# Mutating a nanobody against a nucleoside 2-deoxyribosyltransferase

A lone glutamate lies on a strand among the largely hydrophobic side chains of the site studied here. It belongs to the target, a nucleoside 2-deoxyribosyltransferase from Candidatus Dojkabacteria, whose sequence may represent only one domain. The binder is a nanobody of 122 residues. All structures and binding effects described here are computed, and none is measured.

Target sequence: MKIYFAHSTAFDYQEEYYNPIHSASWSKDFELVFPHEHNAGLYDSQGEMRSFDLVVAEVSYPSTGLGIELGWANSIGIPILCIYKKRH

Starting nanobody: QVQLVESGGGSVQAGGSLRLSCAASGSNFIVAATGWYRQAPGKQRELVAAIVIGGRTKYADFVKGRFTISRDNAKNTVYLQMNSLKPEDTAVYYCKALVLRLGDDYSLPSYWGQGTQVTVSS

Predicted structure:
Amino acid sequence: MKIYFAHSTAFDYQEEYYNPIHSASWSKDFELVFPHEHNAGLYDSQGEMRSFDLVVAEVSYPSTGLGIELGWANSIGIPILCIYKKRH
Amino acid sequence: QVQLVESGGGSVQAGGSLRLSCAASGSNFIVAATGWYRQAPGKQRELVAAIVIGGRTKYADFVKGRFTISRDNAKNTVYLQMNSLKPEDTAVYYCKALVLRLGDDYSLPSYWGQGTQVTVSS
């Protein structure tokens, strides 16, 4: 099963999102997909959205690009779990 | 801390049914995915079925059609309905949960349950 980690680029997503999640021990049965892990800004999520079984979306930072990705996921019926950090 | 507790194991004759439960408890967490695994004596642990929080499922080829994985989000509980059981289904069954911890920093730890014995006699 594939889990896609959607987010805006308006924060340090490597340190605040990717790195804490990568500490998980994974089996071969679950694949974590991080769109900007190596080829930042070049990931084609529209082309691959049908392959995902779950989208985990960090929504603390507004972004048009994130909104479009979530629109694509919703239109083809990929489940979306939205998470955010409470501030103050 | 998140704890996983399996239940519903036992002994049954071939052709019978069992329903396994995997209940997650704790605070400030979401179970993103759960897998049921089994381990027979002398064999490696193998995936039986998996489910994500949105309800999508995956089954190992050898159990498809006989077992059904399901989820109750309100109870943080995942079920494995096991029908048409065979002696070769005899194993210890474990749940593994991928847990999204909520707080100042995110993390995605995984937890294993302690296992429940399923014994199918001919």
């Amino acid at each position: 099963m594939k889990i896609y980690f959607a987010h805006s680029t308006a924060f340090d997503y490597q340190e605040e999102y990717y790195n804490p999640i990568h500490s998980a021990s994974w089996s071969k049965d679950f694949e974590l997909v991080f769109p900007h892990e190596h080829n930042a800004g070049l990931y084609d999520s529209q082309g691959e959205m049908r392959s995902f079984d779950l989208v985990v979306a960090e929504v603390s930072y507004p972004s048009t690009g994130l909104g479009i990705e979530l629109g694509w996921a919703n239109s083809i019926g990929i489940p979306i779990l939205c998470i955010y950090k409470k501030r103050h | 801390q998140v704890q996983l507790v399996e239940s519903g194991g036992g002994s049954v004759q071939a052709g019978g049914s069992l329903r396994l439960s995997c209940a997650a408890s704790g605070s400030n967490f979401i179970v993103a995915a759960t897998g049921w695994y089994r381990q027979a004596p002398g064999k490696q642990r193998e995936l039986v079925a998996a489910i994500v929080i949105g309800g999508r499922t995956k089954y190992a080829d050898f159990v498809k059609g006989r077992f059904t994985i399901s989820r109750d989000n309100a109870k943080n509980t995942v079920y494995l309905q096991m029908n048409s059981l065979k002696p070769e289904d005899t194993a210890v069954y474990y749940c593994k949960a991928l847990v999204l911890r909520l707080g100042d920093d995110y993390s995605l730890p995984s937890y294993w349950g302690q296992g429940t014995q399923v014994t199918v006699s001919s």

Residues are numbered sequentially along each chain, without an antibody numbering scheme. Mutations are always in the nanobody, and each variant is compared with the baseline, the best design up to that point.

The glutamate is target E58, and in the starting model it is hydrogen-bonded to Y106 of the nanobody's CDR3. CDR1 touches target F30 and L81, CDR2 lies against target M1, D53 and L54, and framework residues Y37 and L47 meet target D29.

## A50→I/R56→G/K58→H

Predicted binding is weaker with these CDR2 mutations. In the baseline, A50 touches target F30 and K58 touches target M1, while R56 forms a salt bridge with target D53 and hydrogen bonds to the backbone of F52 and G77. Glycine cannot replace those bonds, but the variant has no reliable pose in which to check the cause.

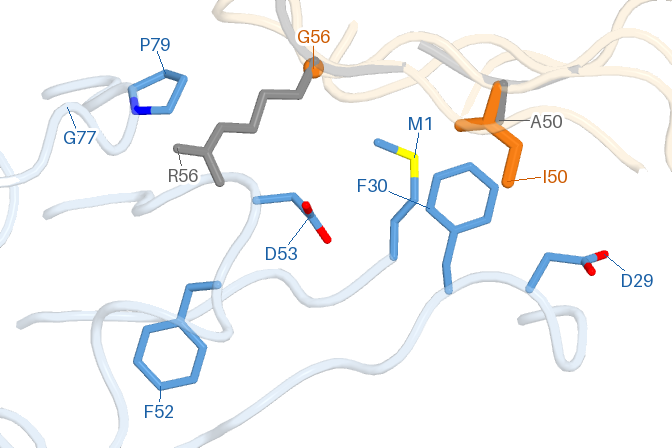
R56→G and A50→I are overlaid on the earlier pose near target M1, F30 and D53, with old side chains gray, new ones orange and target residues blue. Throughout, dashed lines are the polar contacts of just the one model drawn; a bond that most other predictions lack is treated as absent in the text.

## A50→V/I53→S/G54→A/L102→Y

This variant is inferior by the score. In CDR2, V50 trades target F30 for M1, S53 trades target L54 for L81, and A54 rests on target P79. CDR3 position 102 has no lasting contact in either form. Removing an isoleucine from a hydrophobic surface may cost more than a new salt bridge from K58 to target D53 returns.

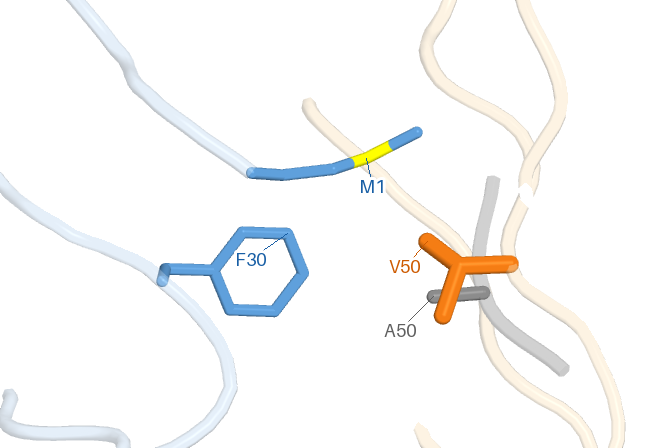
A50→V is shown with target M1 and F30.

## R56→I/D105→Q/L108→Y

Predicted affinity is essentially unchanged, and the baseline stays. I56 still lies against target D53 and P79 but loses the arginine's polar bonds. In CDR3, L108 touches target F5 and I21, whereas Y108 reaches target Y17, P20, I21 and W26, with a backbone hydrogen bond to W26. Position 105 stays clear of the target. A gain at 108 may offset a loss at 56.

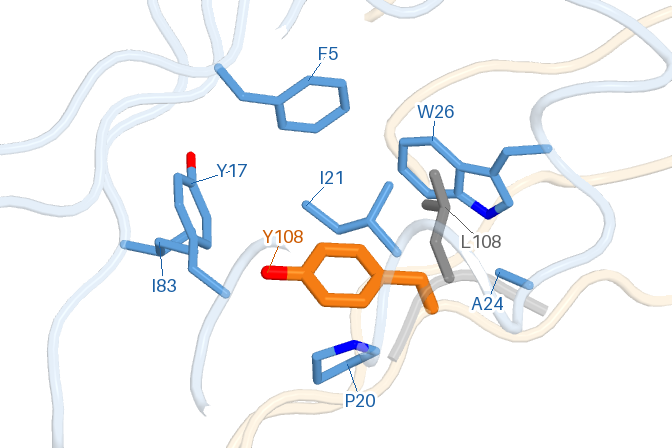
L108→Y is shown with target F5, Y17, P20, I21 and W26.

## R56→K/D104→W/S110→T

The variant is predicted to bind more weakly. K56 preserves the salt bridge to target D53 but not the backbone hydrogen bonds to F52 and G77. In CDR3, W104 only grazes target R87, and T110 gains hydrogen bonds to target S25. Positive charge alone may therefore be a poor substitute for arginine's branched group, which can donate several hydrogen bonds at once.

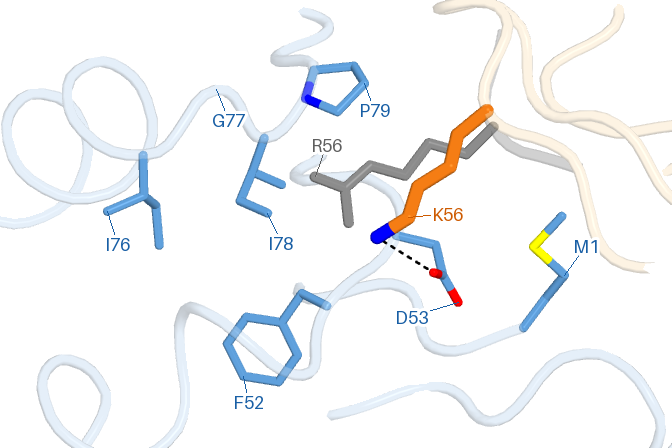
R56→K is shown with target F52, D53 and G77.

## I30→E/G54→L/L100→I/L108→P

Predicted affinity falls. E30 in CDR1 keeps the contact with target L81, but sets a charge against a nonpolar side chain. L54 meets target P79, and I100 in CDR3 adds target V56 to its I83 contact. P108 holds target I21 but loses F5 and restricts the loop's backbone. Either the charge or the proline could outweigh the added contacts.

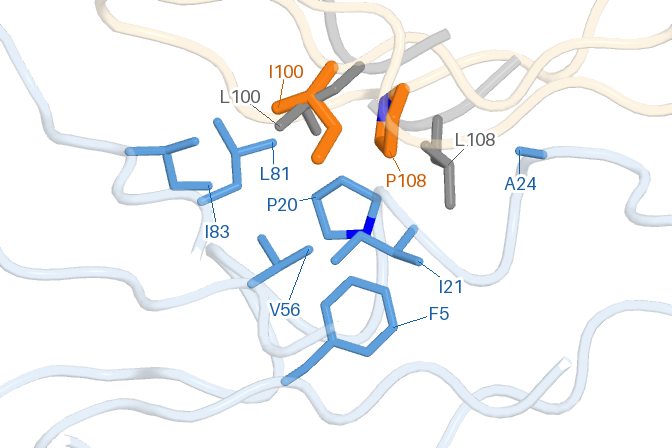
L108→P and L100→I are shown with target F5, I21, V56 and I83.

## I30→A/L98→R/L100→Y/Y106→R

Predicted binding is far weaker, and no dependable pose emerges. In the baseline, I30, L98 and L100 cover target L81, W26 and I83, respectively. Y106 lies against target Y17, I83 and Y84 and hydrogen-bonds to E58 and the K85 backbone. Arginine might pair with the glutamate, but it probably suits the surrounding hydrophobic surface less well than an aromatic ring.

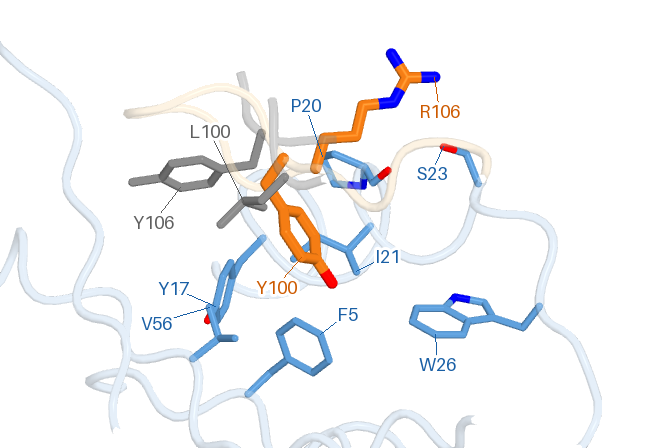
Y106→R and L100→Y are overlaid on the earlier pose near target F5, Y17, I21 and W26.

## A33→D/G54→F/D104→L

This variant is far inferior by the score, and its placement is uncertain. A33 in CDR1 originally touches target F30, whereas G54 and D104 only brush the target. An aspartate beside that aromatic ring would be costly to strip of water, and phenylalanine at 54 may strain CDR2.

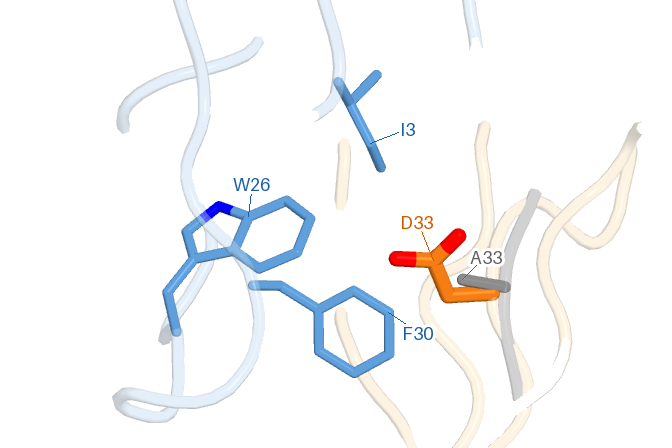
A33→D is overlaid on the earlier pose near target I3, W26 and F30.

## R56→Q/L100→I/D104→F/Y106→H

Predicted affinity falls sharply. Glutamine cannot make the salt bridge from position 56 to target D53, and histidine is shorter than the tyrosine that reaches target E58. Disturbing both polar networks is a plausible cause, although without a trustworthy pose the two other CDR3 mutations cannot be excluded.

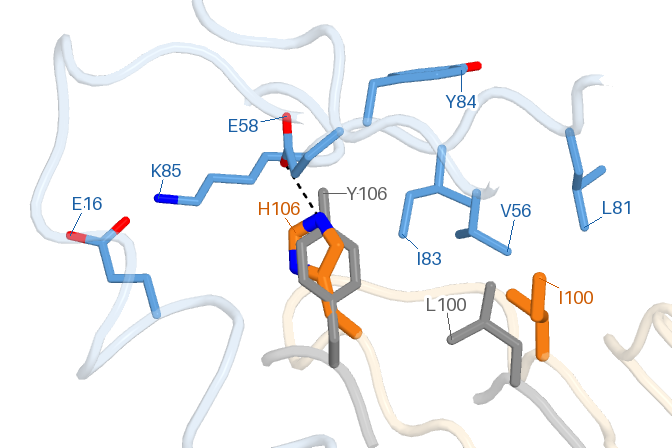
Y106→H and L100→I are shown with target V56, E58, I83 and K85.

## V52→T/G54→N/Y106→R/L108→G

The variant is predicted to bind more weakly, and the model cannot place it with confidence. Threonine adds a hydroxyl where V52 in CDR2 meets target M1 and L54, while glycine removes the side chain covering target F5 and I21. Together with the replacement of Y106, these mutations probably leave less nonpolar surface to bury.

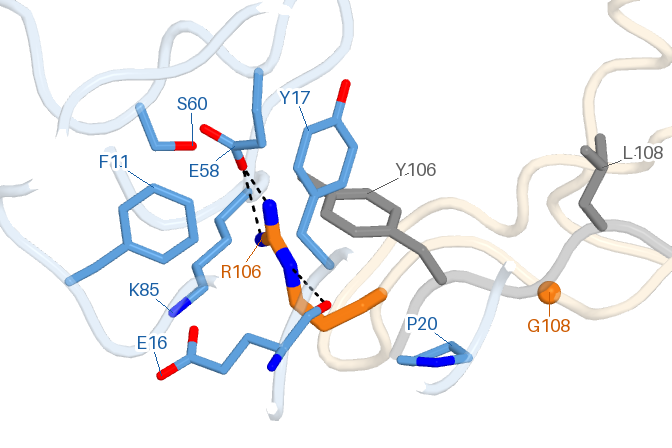
Y106→R and L108→G are shown with target Y17, P20, E58 and K85.

## A32→L/I53→F/G103→F/D104→Y

Predicted binding is stronger, and this variant becomes the baseline. A32 in CDR1 scarcely reaches target L54, whereas L32 settles against target I3, L54 and V56. F53 retains target L54 and adds L81. In CDR3, F103 has no persistent contact and Y104 only brushes target K85 and R87. Fuller coverage of the hydrophobic strands is the most visible explanation, though no mutation is tested alone.

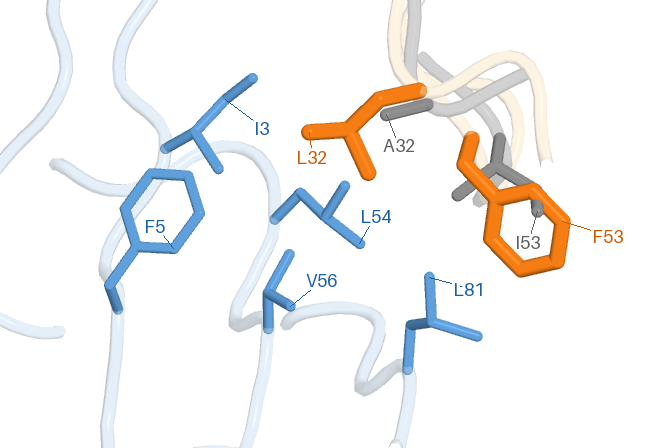
A32→L and I53→F are shown with target I3, L54, V56 and L81.

## L98→D/Y104→D/D105→R

Predicted affinity falls with these CDR3 mutations. L98 only skims target S25 in this baseline, and D98 instead puts a carboxylate against target W26, probably an unfavorable setting. Y104's light contacts disappear, and R105 finds no partner. In CDR2, V52 loses target D53 and R56 loses target P79.

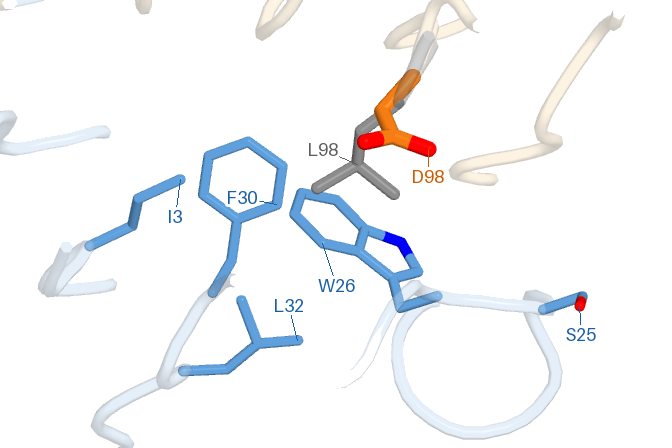
L98→D is shown with target S25, W26 and F30.

## A50→Y/R56→V/K58→V/K96→M

Predicted binding is much weaker. Y50 leaves target F30 for M1, hydrogen-bonding to its backbone, and M96 in CDR3 picks up target F30. However, V56 makes none of the arginine's hydrogen bonds, V58 no longer reaches target M1, and the nanobody's L32 loses target I3. The new contacts apparently fail to compensate for those given up.

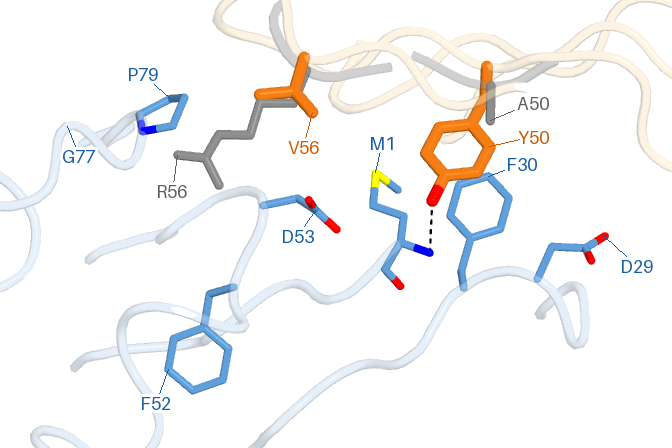
R56→V and A50→Y are shown with target M1, F30, F52, D53 and G77.

## I30→V/A33→W/T57→V

This variant is superior by the score and replaces the baseline. Where A33 touches only target F30, W33 spans target M1, D29 and F30. V30 sits more closely against target L81, while position 57 in CDR2 remains at the fringe of target M1. The broad indole ring plausibly supplies the gain, even though the nanobody's L32 loses target I3 and L54, and A50 loses target F30.

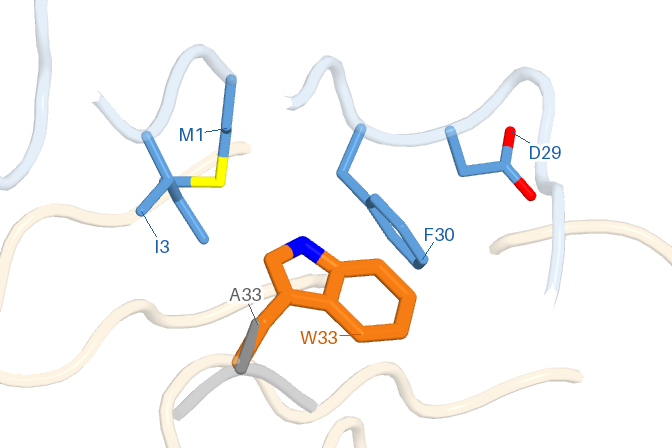
A33→W is shown with target M1, D29 and F30.

## F53→I/F103→G/Y104→D

Predicted affinity drops steeply when these positions revert to their starting residues. In the current baseline, F103 lies against target Y84 and K86 and shares a backbone hydrogen bond with K86, while Y104 meets target K86 and H88. The reversion loses this packing, although D104 takes over the backbone bond. I53 loses its close contact with target L54 and L81, and CDR1 slips from target F5, V56 and, at position 30, L81. The three rings together appear to support the wider interface.

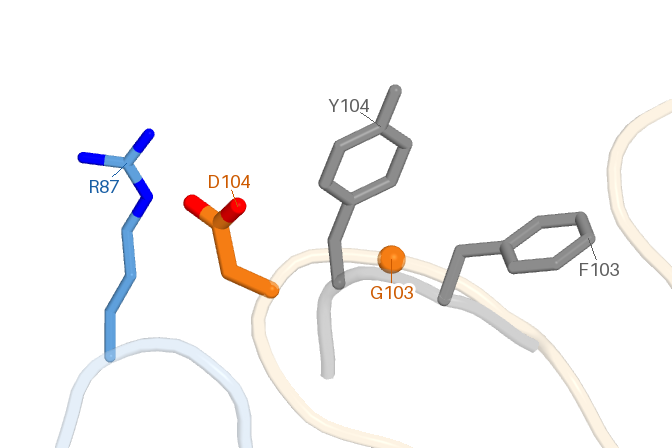
Y104→D and F103→G are shown near target R87, with the old binder laid onto the new pose.

## W33→A/F103→G/Y104→D

This reversion is predicted to bind more weakly. A33 retains only target F30, and G103 and D104 merely graze target K85. Y106 also loses its hydrogen bond to that residue's backbone. The decline is smaller than in the preceding variant, which hints that F53, retained here, matters.

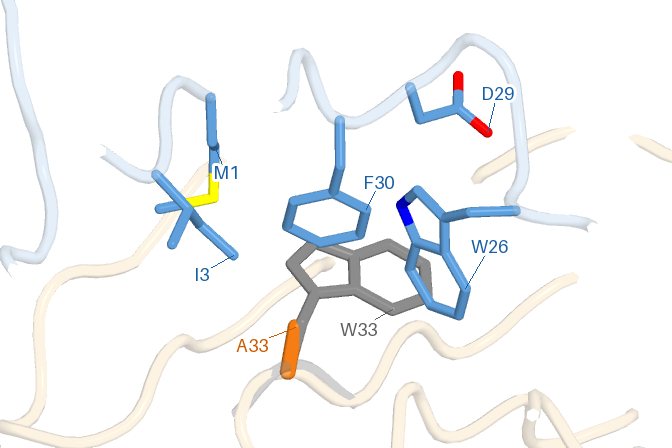
W33→A is shown with target M1, D29 and F30.

## A50→I/R56→V/Y104→F

The variant is far inferior by the score and has no credible pose. Valine cannot reproduce the bonds from R56 to target D53, F52 and G77. Isoleucine may crowd the space near target M1, which A50 only brushes and W33 now contacts. The effect of removing a hydroxyl at 104, beside target K86 and H88, cannot be separated from these.

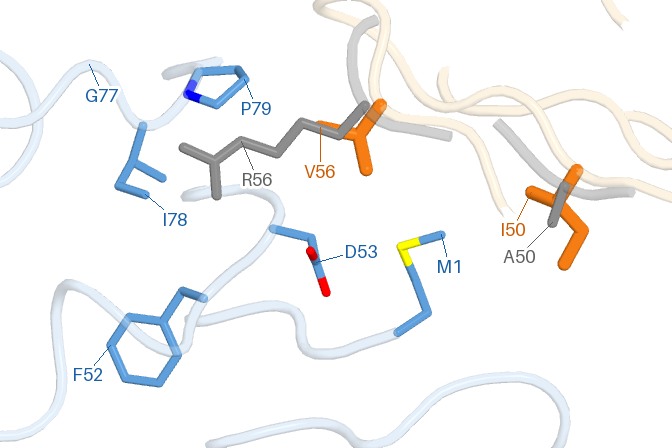
R56→V and A50→I are shown with target M1, F52, D53 and G77.

## L98→Y/D105→T/S107→R/S110→Y

Predicted binding is weaker with these CDR3 mutations. Y98 keeps the contact L98 now makes with target F30, adds S27 and hydrogen-bonds to D29, but framework Y37 and L47 lose their packing on target D29. Y110 forfeits the serine's hydrogen bond to target S25, and positions 105 and 107 contribute little contact. The new tyrosine at 98 may simply displace existing interactions.

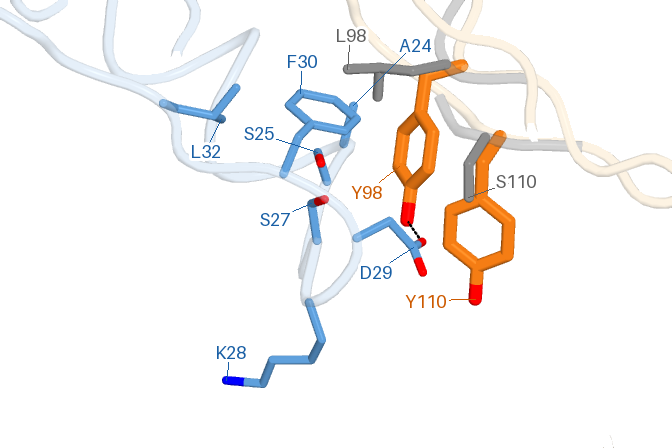
L98→Y and S110→Y are shown with target S25, S27, D29 and F30.

## The resulting design

The best design carries I30→V/A32→L/A33→W/I53→F/T57→V/G103→F/D104→Y. It is predicted to bind far more tightly than the starting nanobody, with moderate confidence in the modelled interface.

Final nanobody: QVQLVESGGGSVQAGGSLRLSCAASGSNFVVLWTGWYRQAPGKQRELVAAIVFGGRVKYADFVKGRFTISRDNAKNTVYLQMNSLKPEDTAVYYCKALVLRLFYDYSLPSYWGQGTQVTVSS

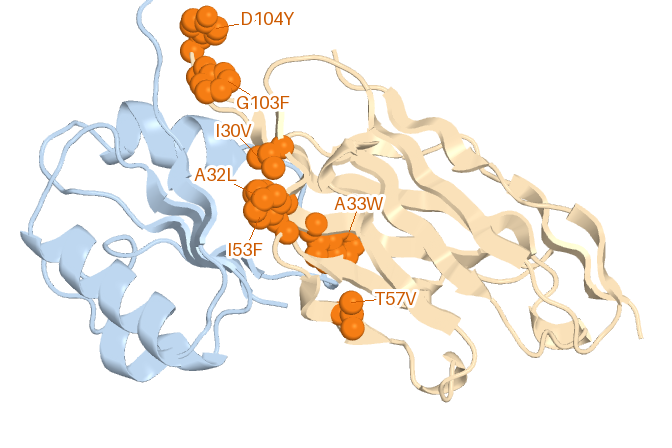
The final complex shows the target in pale blue and the nanobody in pale orange, with side chains that differ from the start as orange spheres.

## What the target asks of a binder

Because every variant combines mutations, preferences at single positions remain inferences. The predictions favor broad hydrophobic coverage: leucine at 32 against target F5 and V56, tryptophan at 33 across target M1 and F30, and phenylalanine at 53 over target L54 and L81. Aliphatic residues at 30, 98 and 100 extend this surface, while aromatic rings at 103 and 104 meet the target loop from Y84 to H88.

They also favor keeping two polar anchors. Y106 combines ring packing with hydrogen bonds to target E58 and K85, and R56 engages target D53 and the nearby backbone. The only variant to replace R56 without a predicted loss also carries tyrosine at 108.

The predictions disfavor variants that enlarge A50 or G54, shrink L108, or put charges at 30, 33 or 98, where the nanobody faces largely nonpolar side chains.